# Fitting a minibinder to a catalase-related peroxidase

A loop histidine stands out in this site on a catalase-related peroxidase, its polar ring set among many leucines and phenylalanines. Facing it is a 63-residue minibinder of three helices.

Target: MPLPTDEKLLALSNNLIQQFDTIFGEHPSFRPAHAKGTMLTGTFTPSEEAASLTRAPHVVRESTPVTVRFSNSTGLPLVPDTDPNADPRGMAIRFNLAEHSHTDIVSHSVDGFPVRTGDEFLELLRALASSDLAAPSDPKNPKPIEIFLGGHPAALAFVQTPKPAPSSFGRESYFGITAMRFINADGVVRYGRYRIVPEAGNEHLDAAAVAAKGPNYLFDELKERVAAGPVSFRILVQLANEGDVVDDATIHWPEDRRVVELGTIALTAPVTDDAHEQQRIIFDPIPRVDGIEPSDDPLLELRAAVYLISGRRRRSESAQ

Starting binder: SYERIGEILEEALDQGLFGALTSAFFIFLDENPDLSPEERKEAQENFRQFLRNYRRYMERRRS

In silico complex, binder last:
Amino acid sequence: MPLPTDEKLLALSNNLIQQFDTIFGEHPSFRPAHAKGTMLTGTFTPSEEAASLTRAPHVVRESTPVTVRFSNSTGLPLVPDTDPNADPRGMAIRFNLAEHSHTDIVSHSVDGFPVRTGDEFLELLRALASSDLAAPSDPKNPKPIEIFLGGHPAALAFVQTPKPAPSSFGRESYFGITAMRFINADGVVRYGRYRIVPEAGNEHLDAAAVAAKGPNYLFDELKERVAAGPVSFRILVQLANEGDVVDDATIHWPEDRRVVELGTIALTAPVTDDAHEQQRIIFDPIPRVDGIEPSDDPLLELRAAVYLISGRRRRSESAQ
Amino acid sequence: SYERIGEILEEALDQGLFGALTSAFFIFLDENPDLSPEERKEAQENFRQFLRNYRRYMERRRS
Repeated sequence: MPLPTDEKLLALSNNLIQQFDTIFGEHPSFRPAHAKGTMLTGTFTPSEEAASLTRAPHVVRESTPVTVRFSNSTGLPLVPDTDPNADPRGMAIRFNLAEHSHTDIVSHSVDGFPVRTGDEFLELLRALASSDLAAPSDPKNPKPIEIFLGGHPAALAFVQTPKPAPSSFGRESYFGITAMRFINADGVVRYGRYRIVPEAGNEHLDAAAVAAKGPNYLFDELKERVAAGPVSFRILVQLANEGDVVDDATIHWPEDRRVVELGTIALTAPVTDDAHEQQRIIFDPIPRVDGIEPSDDPLLELRAAVYLISGRRRRSESAQ
Repeated sequence: SYERIGEILEEALDQGLFGALTSAFFIFLDENPDLSPEERKEAQENFRQFLRNYRRYMERRRS
């Protein structure tokens, strides 16, 4: 009895509405986005070149303990890993500097954002809400979303970006999106964007391969992978040239820009009491350390506020 | 062209665009200091309407 063949999709859609309502008027126990996740521990080791870029404490030490959270997209804690809407994936890194001192990187498997400002995002939502997506296109009478995309090249580029399912969280690349100011010991400032690349190389699945996987295949695979050996990533920084736009996440820099390796993460074990620790930890997209500073990108302040409020709600639910 | 944009949008909707926009929506919505309470409520209502439009799109593609 196939009630709608989109039964999983309908369940995802209804759960998104419930999570949305929970965030604005309910008592949520989960993150409002990237709710399904798991954490590993390991070590960051800086490259020899990293000190020329920044004087940050984790770059000038021999090594730094890290906690890393991998996640699926959406606010659905039970979203199947096989669901197309579970992309993009997330990777959040905590560099544990001291008992009450840390710096974080928050990254996602899509390199970009559809709009620069909150007003532009409201306009995008209005266009989506007023568009009958099921109706055929009519060039003489384009849908509001088609008009929006025609007038917003960055949003169109975001829509065109492929979001393929990875074979592993350990075989996906993750991007910081917003520019950061890197400051070395001589006070030299460079703008850069994080690219976090897997040592094992990227691997993505086609639709048939994804269909053959279970709903937790990424989480099951990550557990097996880390038990068999370290799960490792290189942290790269793409550097801007003078004149590049450093306060707009919708604008990519040319591919010929210099790339500097900051160092390598090697993840070696699951976090003990992962579900509890996930409810407590609040990642901060703002670095808050000497040697790495935020740019003037308006998304950065908004992201930090969202993570703080989400974390306070999760901690309240955990204290029950 | 708008015909080409329509094709791009359809492919993207089949390939997880809704999930990506959901992530972006939560990043923006709750914590934009420049949004009035009325603007926040409108954004929530528009996202819910987008979800309904997305469900209709998916239902048609399965018929």

That histidine is target His34, which forms a hydrogen bond with Ser23 in the binder's second helix. All structures here, and all verdicts on whether binding rises, falls or holds steady, are computed rather than measured. Each step changes the incumbent, meaning the best binder so far, and is compared with it.

## The second and third helices and their neighbours

Step 1. How would you classify the effect of Glu31Leu/Tyr57Phe on affinity: enhancing, neutral or detrimental?

Prediction: Enhancing, and both changes carry forward. Binder Glu31 only grazes target Leu302, whereas leucine rests against target Val306. Either ring at binder position 57 meets target Leu133. Both changes put less polar groups beside hydrophobic partners, which plausibly helps, but neither can take sole credit.

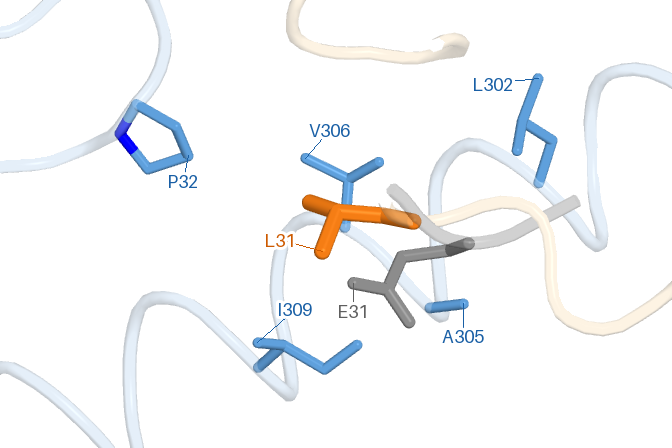
Glu31Leu, with the old side chain gray, the new one orange, and target residues including Leu302 and Val306 blue. The close-ups each come from a single predicted structure, whose polar contacts are dashed; the description keeps to bonds found in a majority of the models.

Step 2. Does Leu13Pro/Glu42Arg reduce how well the binder holds onto the target?

Prediction: Yes, greatly, so the incumbent stays. Binder position 13 loses its packing against target Leu133, and position 42 loses its salt bridge to target Arg126. Proline may also distort the first helix, while arginine brings a positive charge where a negative one was paired.

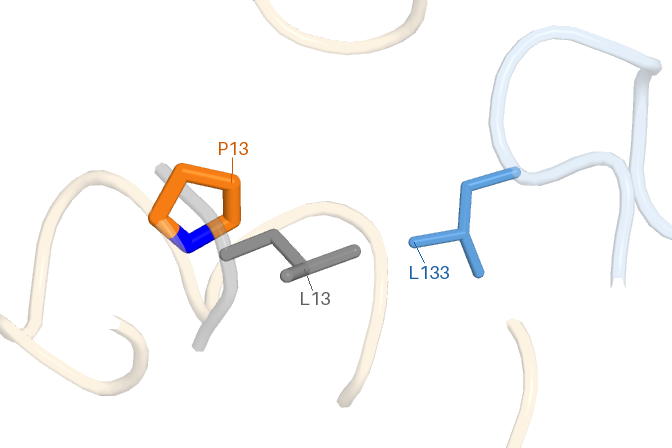
Leu13Pro, shown with target Leu133.

Step 3. Does Phe26Met/Leu51Phe favour or disfavour binding?

Prediction: It does neither, and the incumbent stays. Binder Met26 keeps the old ring's target partners, Ile23, Pro32 and Ala33. Binder Phe51 retains target Leu16 and Ile17 and adds Phe20, while binder Met58 leaves target Leu9. These hydrophobic exchanges seem tolerated, although opposing effects could cancel.

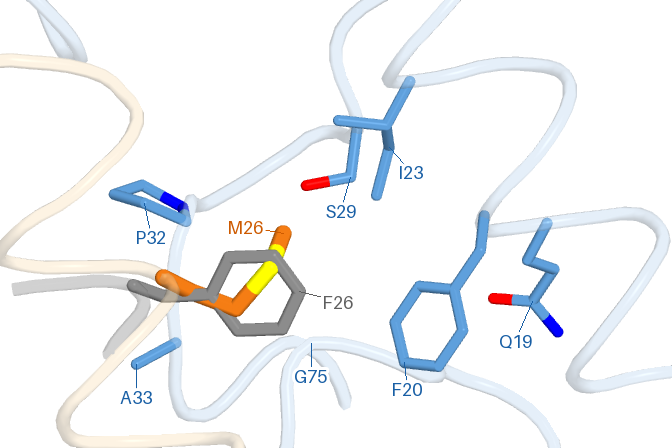
Phe26Met among target residues including Ile23, Pro32 and Ala33.

## Around the turn into the second helix

Step 4. Is the effect of Gly16Tyr on affinity enhancing, neutral or detrimental?

Prediction: Strongly detrimental, and the change is dropped. The binder's loop glycine only brushes the target. Tyrosine lies against target Asp87, Thr161, Pro162 and Lys163 and hydrogen-bonds to the Thr161 backbone, but the binder's third helix loses contacts with target Asp6, Leu16 and Phe24. The turn may need glycine's small size or backbone freedom to seat the helices.

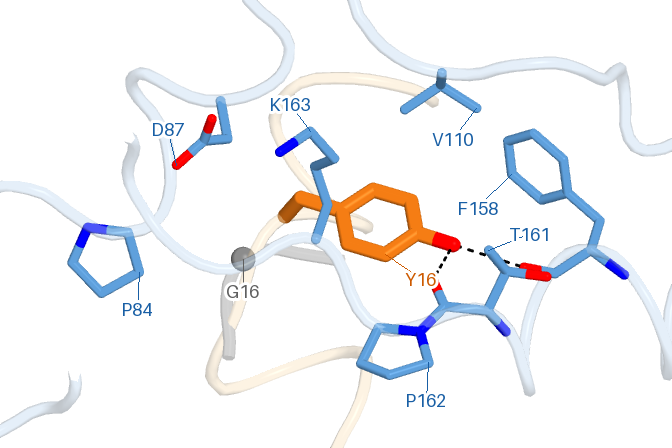
Gly16Tyr with target residues including Asp87, Thr161, Pro162 and Lys163.

Step 5. Does Phe18Thr/Gly19Leu loosen the binder's hold?

Prediction: Yes, the hold is much reduced, and the incumbent stands. Binder Phe18 sits against target Leu16 and Asn85, which threonine scarcely reaches. At binder position 19, a backbone hydrogen bond to target Asn85 gives way to leucine packing against target Pro84. Losing the ring, crowding a close backbone approach, or both could be responsible.

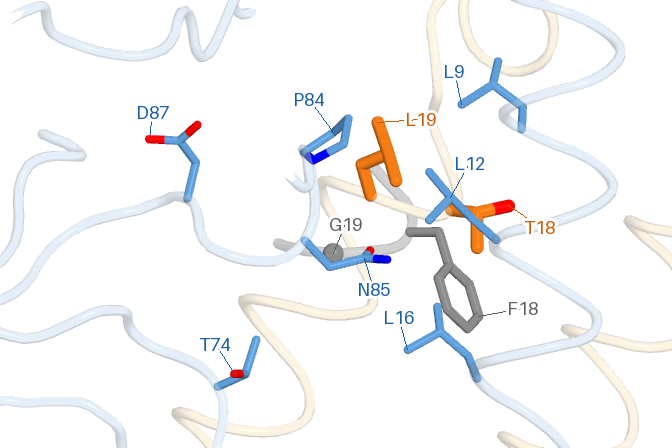
Phe18Thr/Gly19Leu with target residues including Leu16, Pro84 and Asn85.

Step 6. Is binding favoured or disfavoured by Ile5Leu/Gly16Leu?

Prediction: It is strongly disfavoured, and neither change is kept. Binder position 5 trades target Glu146 for Gly150, retaining Leu149 and Leu156. Binder Leu16 reaches target Leu9 and Pro84, but binder Tyr54 loses its hydrogen bond to target Asn85. Together with step 4, this suggests that bulk at position 16 is costly, though Ile5Leu may contribute.

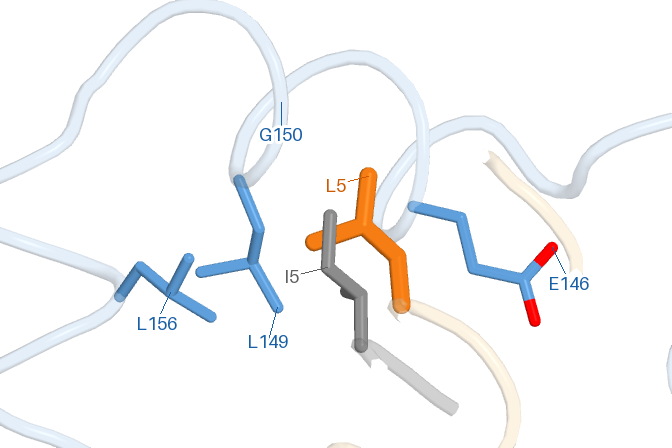
Ile5Leu beside target Glu146, Leu149, Gly150 and Leu156.

## The first and third helices

Step 7. Would you class Gln49Ala as enhancing, neutral or detrimental to affinity?

Prediction: Detrimental, so glutamine stays. Both side chains touch target Ala129, and that local contact does not explain the result. Elsewhere, binder Phe47 and Leu51 lose target Phe20 and Leu16, respectively, while second-helix contacts rearrange. Glutamine may help position the third helix.

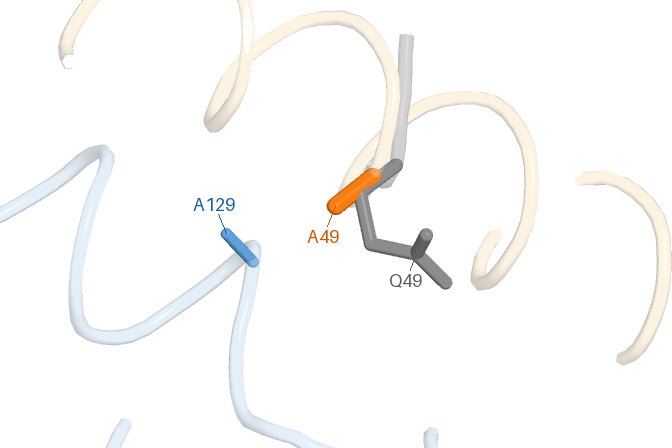
Gln49Ala next to target Ala129.

Step 8. Does Gln15Val weaken the hold on the target?

Prediction: Yes, severely, and the change is discarded. Either residue makes only glancing contact with target Pro84 and Lys163, so local packing explains little. Farther away, binder Leu51 and Arg62 lose target Leu16 and Asp6. Valine branches next to the backbone and suits helices less well, which might disturb the end of the first helix.

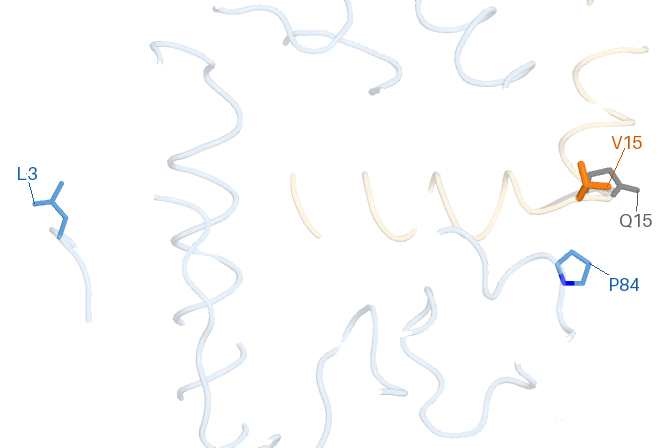
Gln15Val with target Leu3 and Pro84.

## Along the second helix and its flanks

Step 9. Does Ala20Leu/Glu39Lys work for or against binding?

Prediction: It favours binding, and both changes enter the incumbent. Binder Leu20 keeps alanine's target partners, Phe158 and Lys163, and extends to Pro88 and Val110. Binder Glu39 sits near the like charge of target Asp119, whereas lysine forms a salt bridge with it and leans on target Leu122. Fuller packing and matched charges are both plausible causes, and this step cannot separate them.

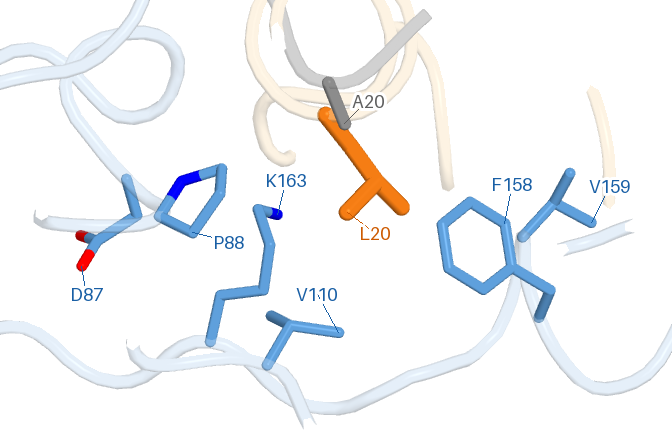
Ala20Leu among target residues including Pro88, Val110, Phe158 and Lys163.

Step 10. Is Leu31Val/Arg40Ile enhancing, neutral or detrimental for affinity?

Prediction: Highly detrimental, so the incumbent remains. Binder Leu31 by now rests on target Leu299 and Leu300. With valine those contacts vanish, and in a shifted pose it merely skims target Leu12. Binder Arg40 has no steady partner, while isoleucine meets target Leu12 and Asn15. Shortening one hydrophobic side chain while introducing another may encourage a poorer placement.

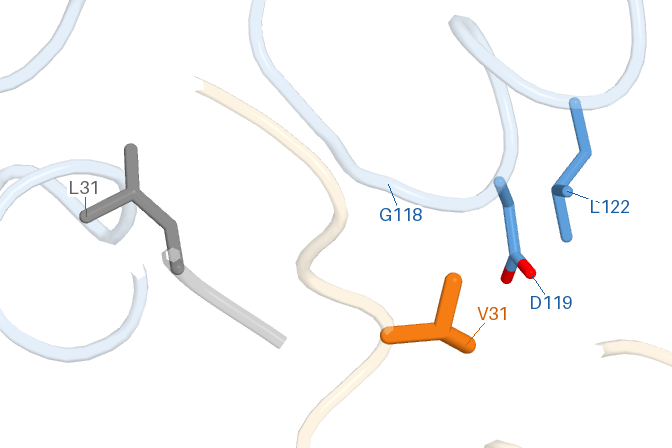
Leu31Val, with the old binder laid onto the new pose, near target Gly118, Asp119 and Leu122.

Step 11. Is the binder's hold reduced by Tyr2His/Pro33Glu?

Prediction: Yes, sharply, and the pair is dropped. Binder His2 keeps target Pro142 and Ile147 but lacks tyrosine's contacts with Pro139 and Glu146. Binder Pro33 touches target Leu302, whereas glutamate finds no lasting partner, and the pose moves. The smaller ring or a less rigid loop could account for the loss.

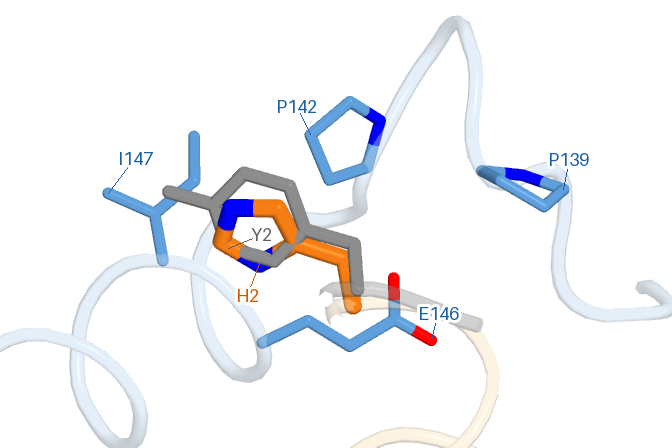
Tyr2His beside target Pro139, Pro142, Glu146 and Ile147.

Step 12. Would Leu20Ile/Leu35Val favour or disfavour binding?

Prediction: It disfavours binding, and both leucines stay. Binder Ile20 retains target Pro88, Phe158 and Lys163 but misses Val110. The pose shifts, and binder Gln15 loses its backbone hydrogen bond to target Lys163. Side-chain shape at position 20 may matter, but Leu35Val could also be responsible, even though neither residue there steadily touches the target.

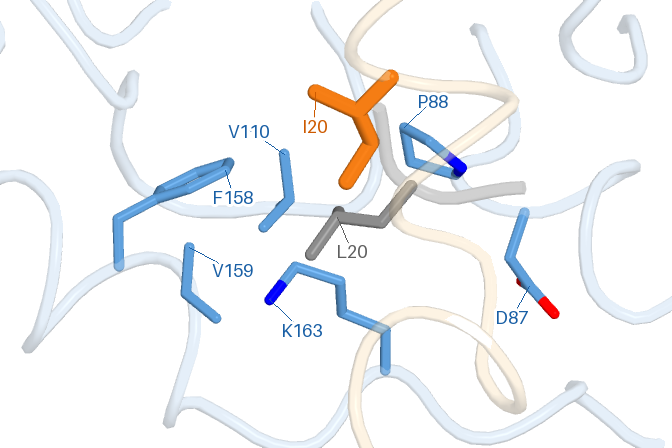
Leu20Ile with target residues including Pro88, Val110 and Phe158.

Step 13. How should Ile27Asp be classed for affinity: enhancing, neutral or detrimental?

Prediction: Enhancing, and aspartate joins the incumbent. Binder Ile27 lies against target His108 and Phe113. Aspartate instead hydrogen-bonds to His108 and touches target Ile177. Nearby, binder Asp30 gains target Pro285, binder Leu31 gains Ile177, and binder Asn32 bonds to the backbone of target Glu301. This lone change earns the credit, probably because a short carboxylate suits the histidine and lets the neighbouring residues settle in.

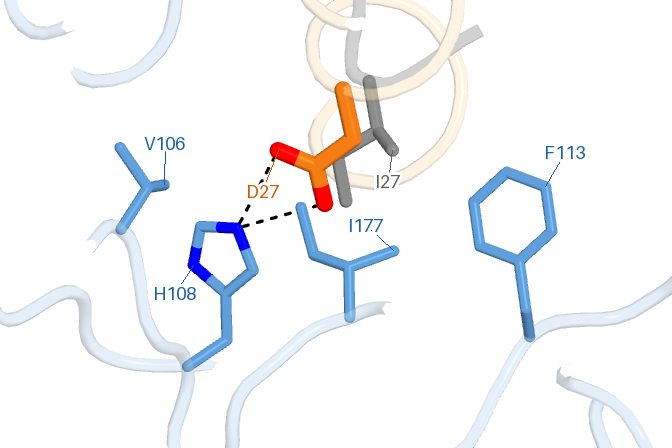
Ile27Asp among target Val106, His108, Phe113 and Ile177.

Step 14. Does Leu21Tyr/Phe26Thr lessen the binder's grip?

Prediction: Yes, the grip is reduced, and the incumbent is retained. Binder Tyr21 keeps target Leu128 and adds Leu124, Phe158 and Val159, but neighbouring binder Leu20 loses target Pro88. Binder Thr26 keeps target Ala33 and gives up Phe24. The new ring may crowd the interface, or threonine may offer too little hydrophobic surface.

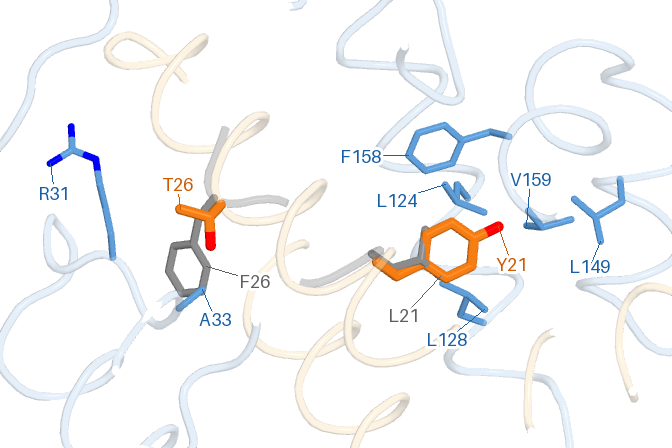
Leu21Tyr/Phe26Thr with target residues including Ala33, Leu124, Leu128 and Phe158.

Step 15. Does Leu20Ala/Leu21Phe help or hinder binding?

Prediction: It hinders binding, so neither change carries forward. Binder Ala20 cannot reach target Pro88 or Val110. Binder Phe21 adds target Pro114, Leu124 and Phe158, yet binder Gln15, Phe18 and Gly19 lose backbone hydrogen bonds to target Lys163, Asn85 and Ser73, respectively. A ring at position 21 may displace the helix, although neither ring is tested alone.

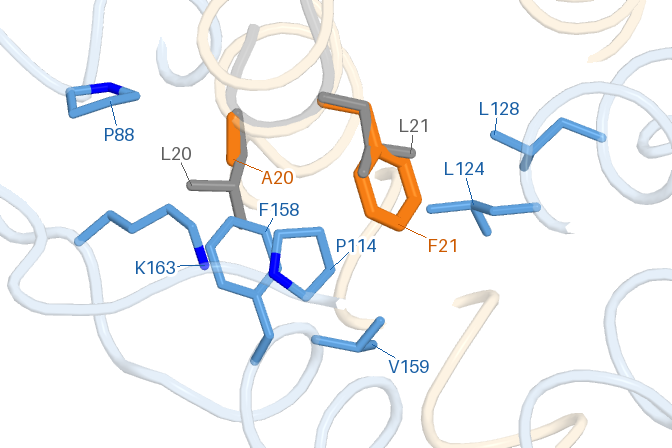
Leu20Ala/Leu21Phe with target residues including Pro88, Pro114, Leu128 and Phe158.

## The second and third helices and their connecting loop

Step 16. Is the effect of Phe28Met/Asn53Asp on affinity enhancing, neutral or detrimental?

Prediction: Strongly detrimental, and the pair is rejected. Binder Met28 keeps target Gly118 and Phe121 while exchanging Leu122 for Phe113. Binder Asp53 still touches target Leu133 but loses asparagine's hydrogen bonds to the backbone of target Leu128, Ala129 and Ser131. Asparagine can donate to backbone carbonyls and charged aspartate cannot, a likely cause, though methionine's share is unknown.

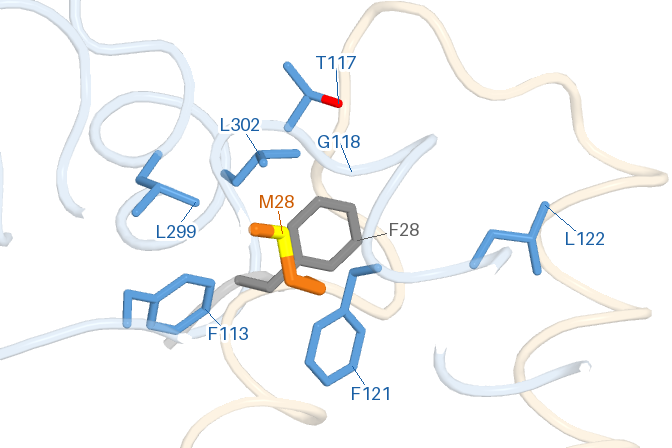
Phe28Met near target residues including Phe113, Gly118, Phe121 and Leu122.

Step 17. Does Leu35Val alone reduce the hold on the target?

Prediction: Yes, the hold is reduced, and leucine stays. Binder Leu35 only just reaches target Glu301, and valine has no stable contact. Binder Asn32 loses its bond to the Glu301 backbone, and binder Pro33 and Phe26 leave target Ile286 and Phe24. Leucine may support the loop's shape, which also cautions against blaming step 12 solely on Leu20Ile.

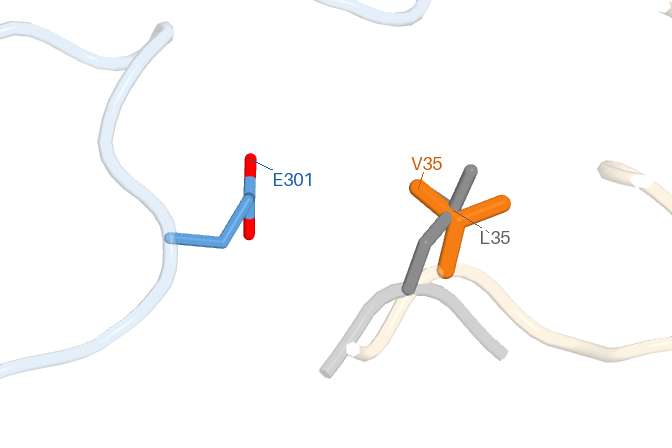
Leu35Val beside target Glu301.

## The whole interface

The best design overall carries Ala20Leu/Ile27Asp/Glu31Leu/Glu39Lys/Tyr57Phe, from steps 1, 9 and 13. It is predicted to bind far better than the start, with a confidently modelled interface.

Final binder: SYERIGEILEEALDQGLFGLLTSAFFDFLDLNPDLSPEKRKEAQENFRQFLRNYRRFMERRRS

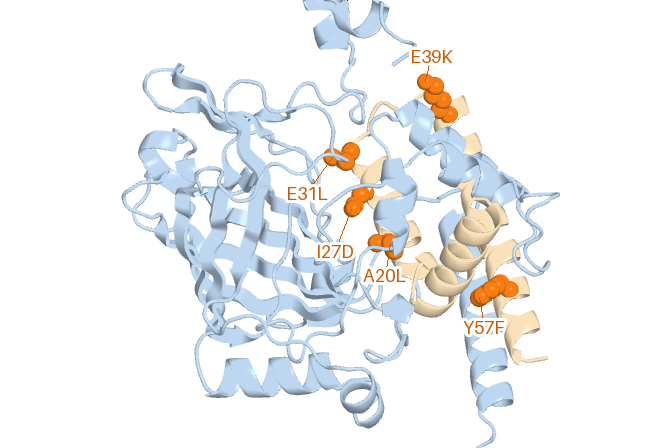
The final complex, with the target pale blue, the binder pale orange, and side chains that differ from the start as orange spheres.

The predictions favour a largely hydrophobic second helix with well-placed polar groups. The clearest gain is binder Asp27 facing target His108. Paired changes support leucine at binder position 20, reaching target Pro88 and Val110, and at 31, against target Leu299 and Leu300. They also support keeping binder Phe18 and a sizeable hydrophobic residue at 26.

On the other helices, the models favour complementary charges, with binder Lys39 opposite target Asp119 and binder Glu42 opposite target Arg126. Binder Asn53 supplies a donor for the target backbone, binder Leu13 and Phe57 cover target Leu133, and binder Tyr2 lies across target Pro139 and Pro142. These preferences also rest on paired changes.

The predictions argue against bulk at binder Gly16 and Gly19, rings at 21, proline at 13, valine at 15 or 35, and alanine at 49. They favour added contact that leaves the binder's turns and its hydrogen bonds to the target intact.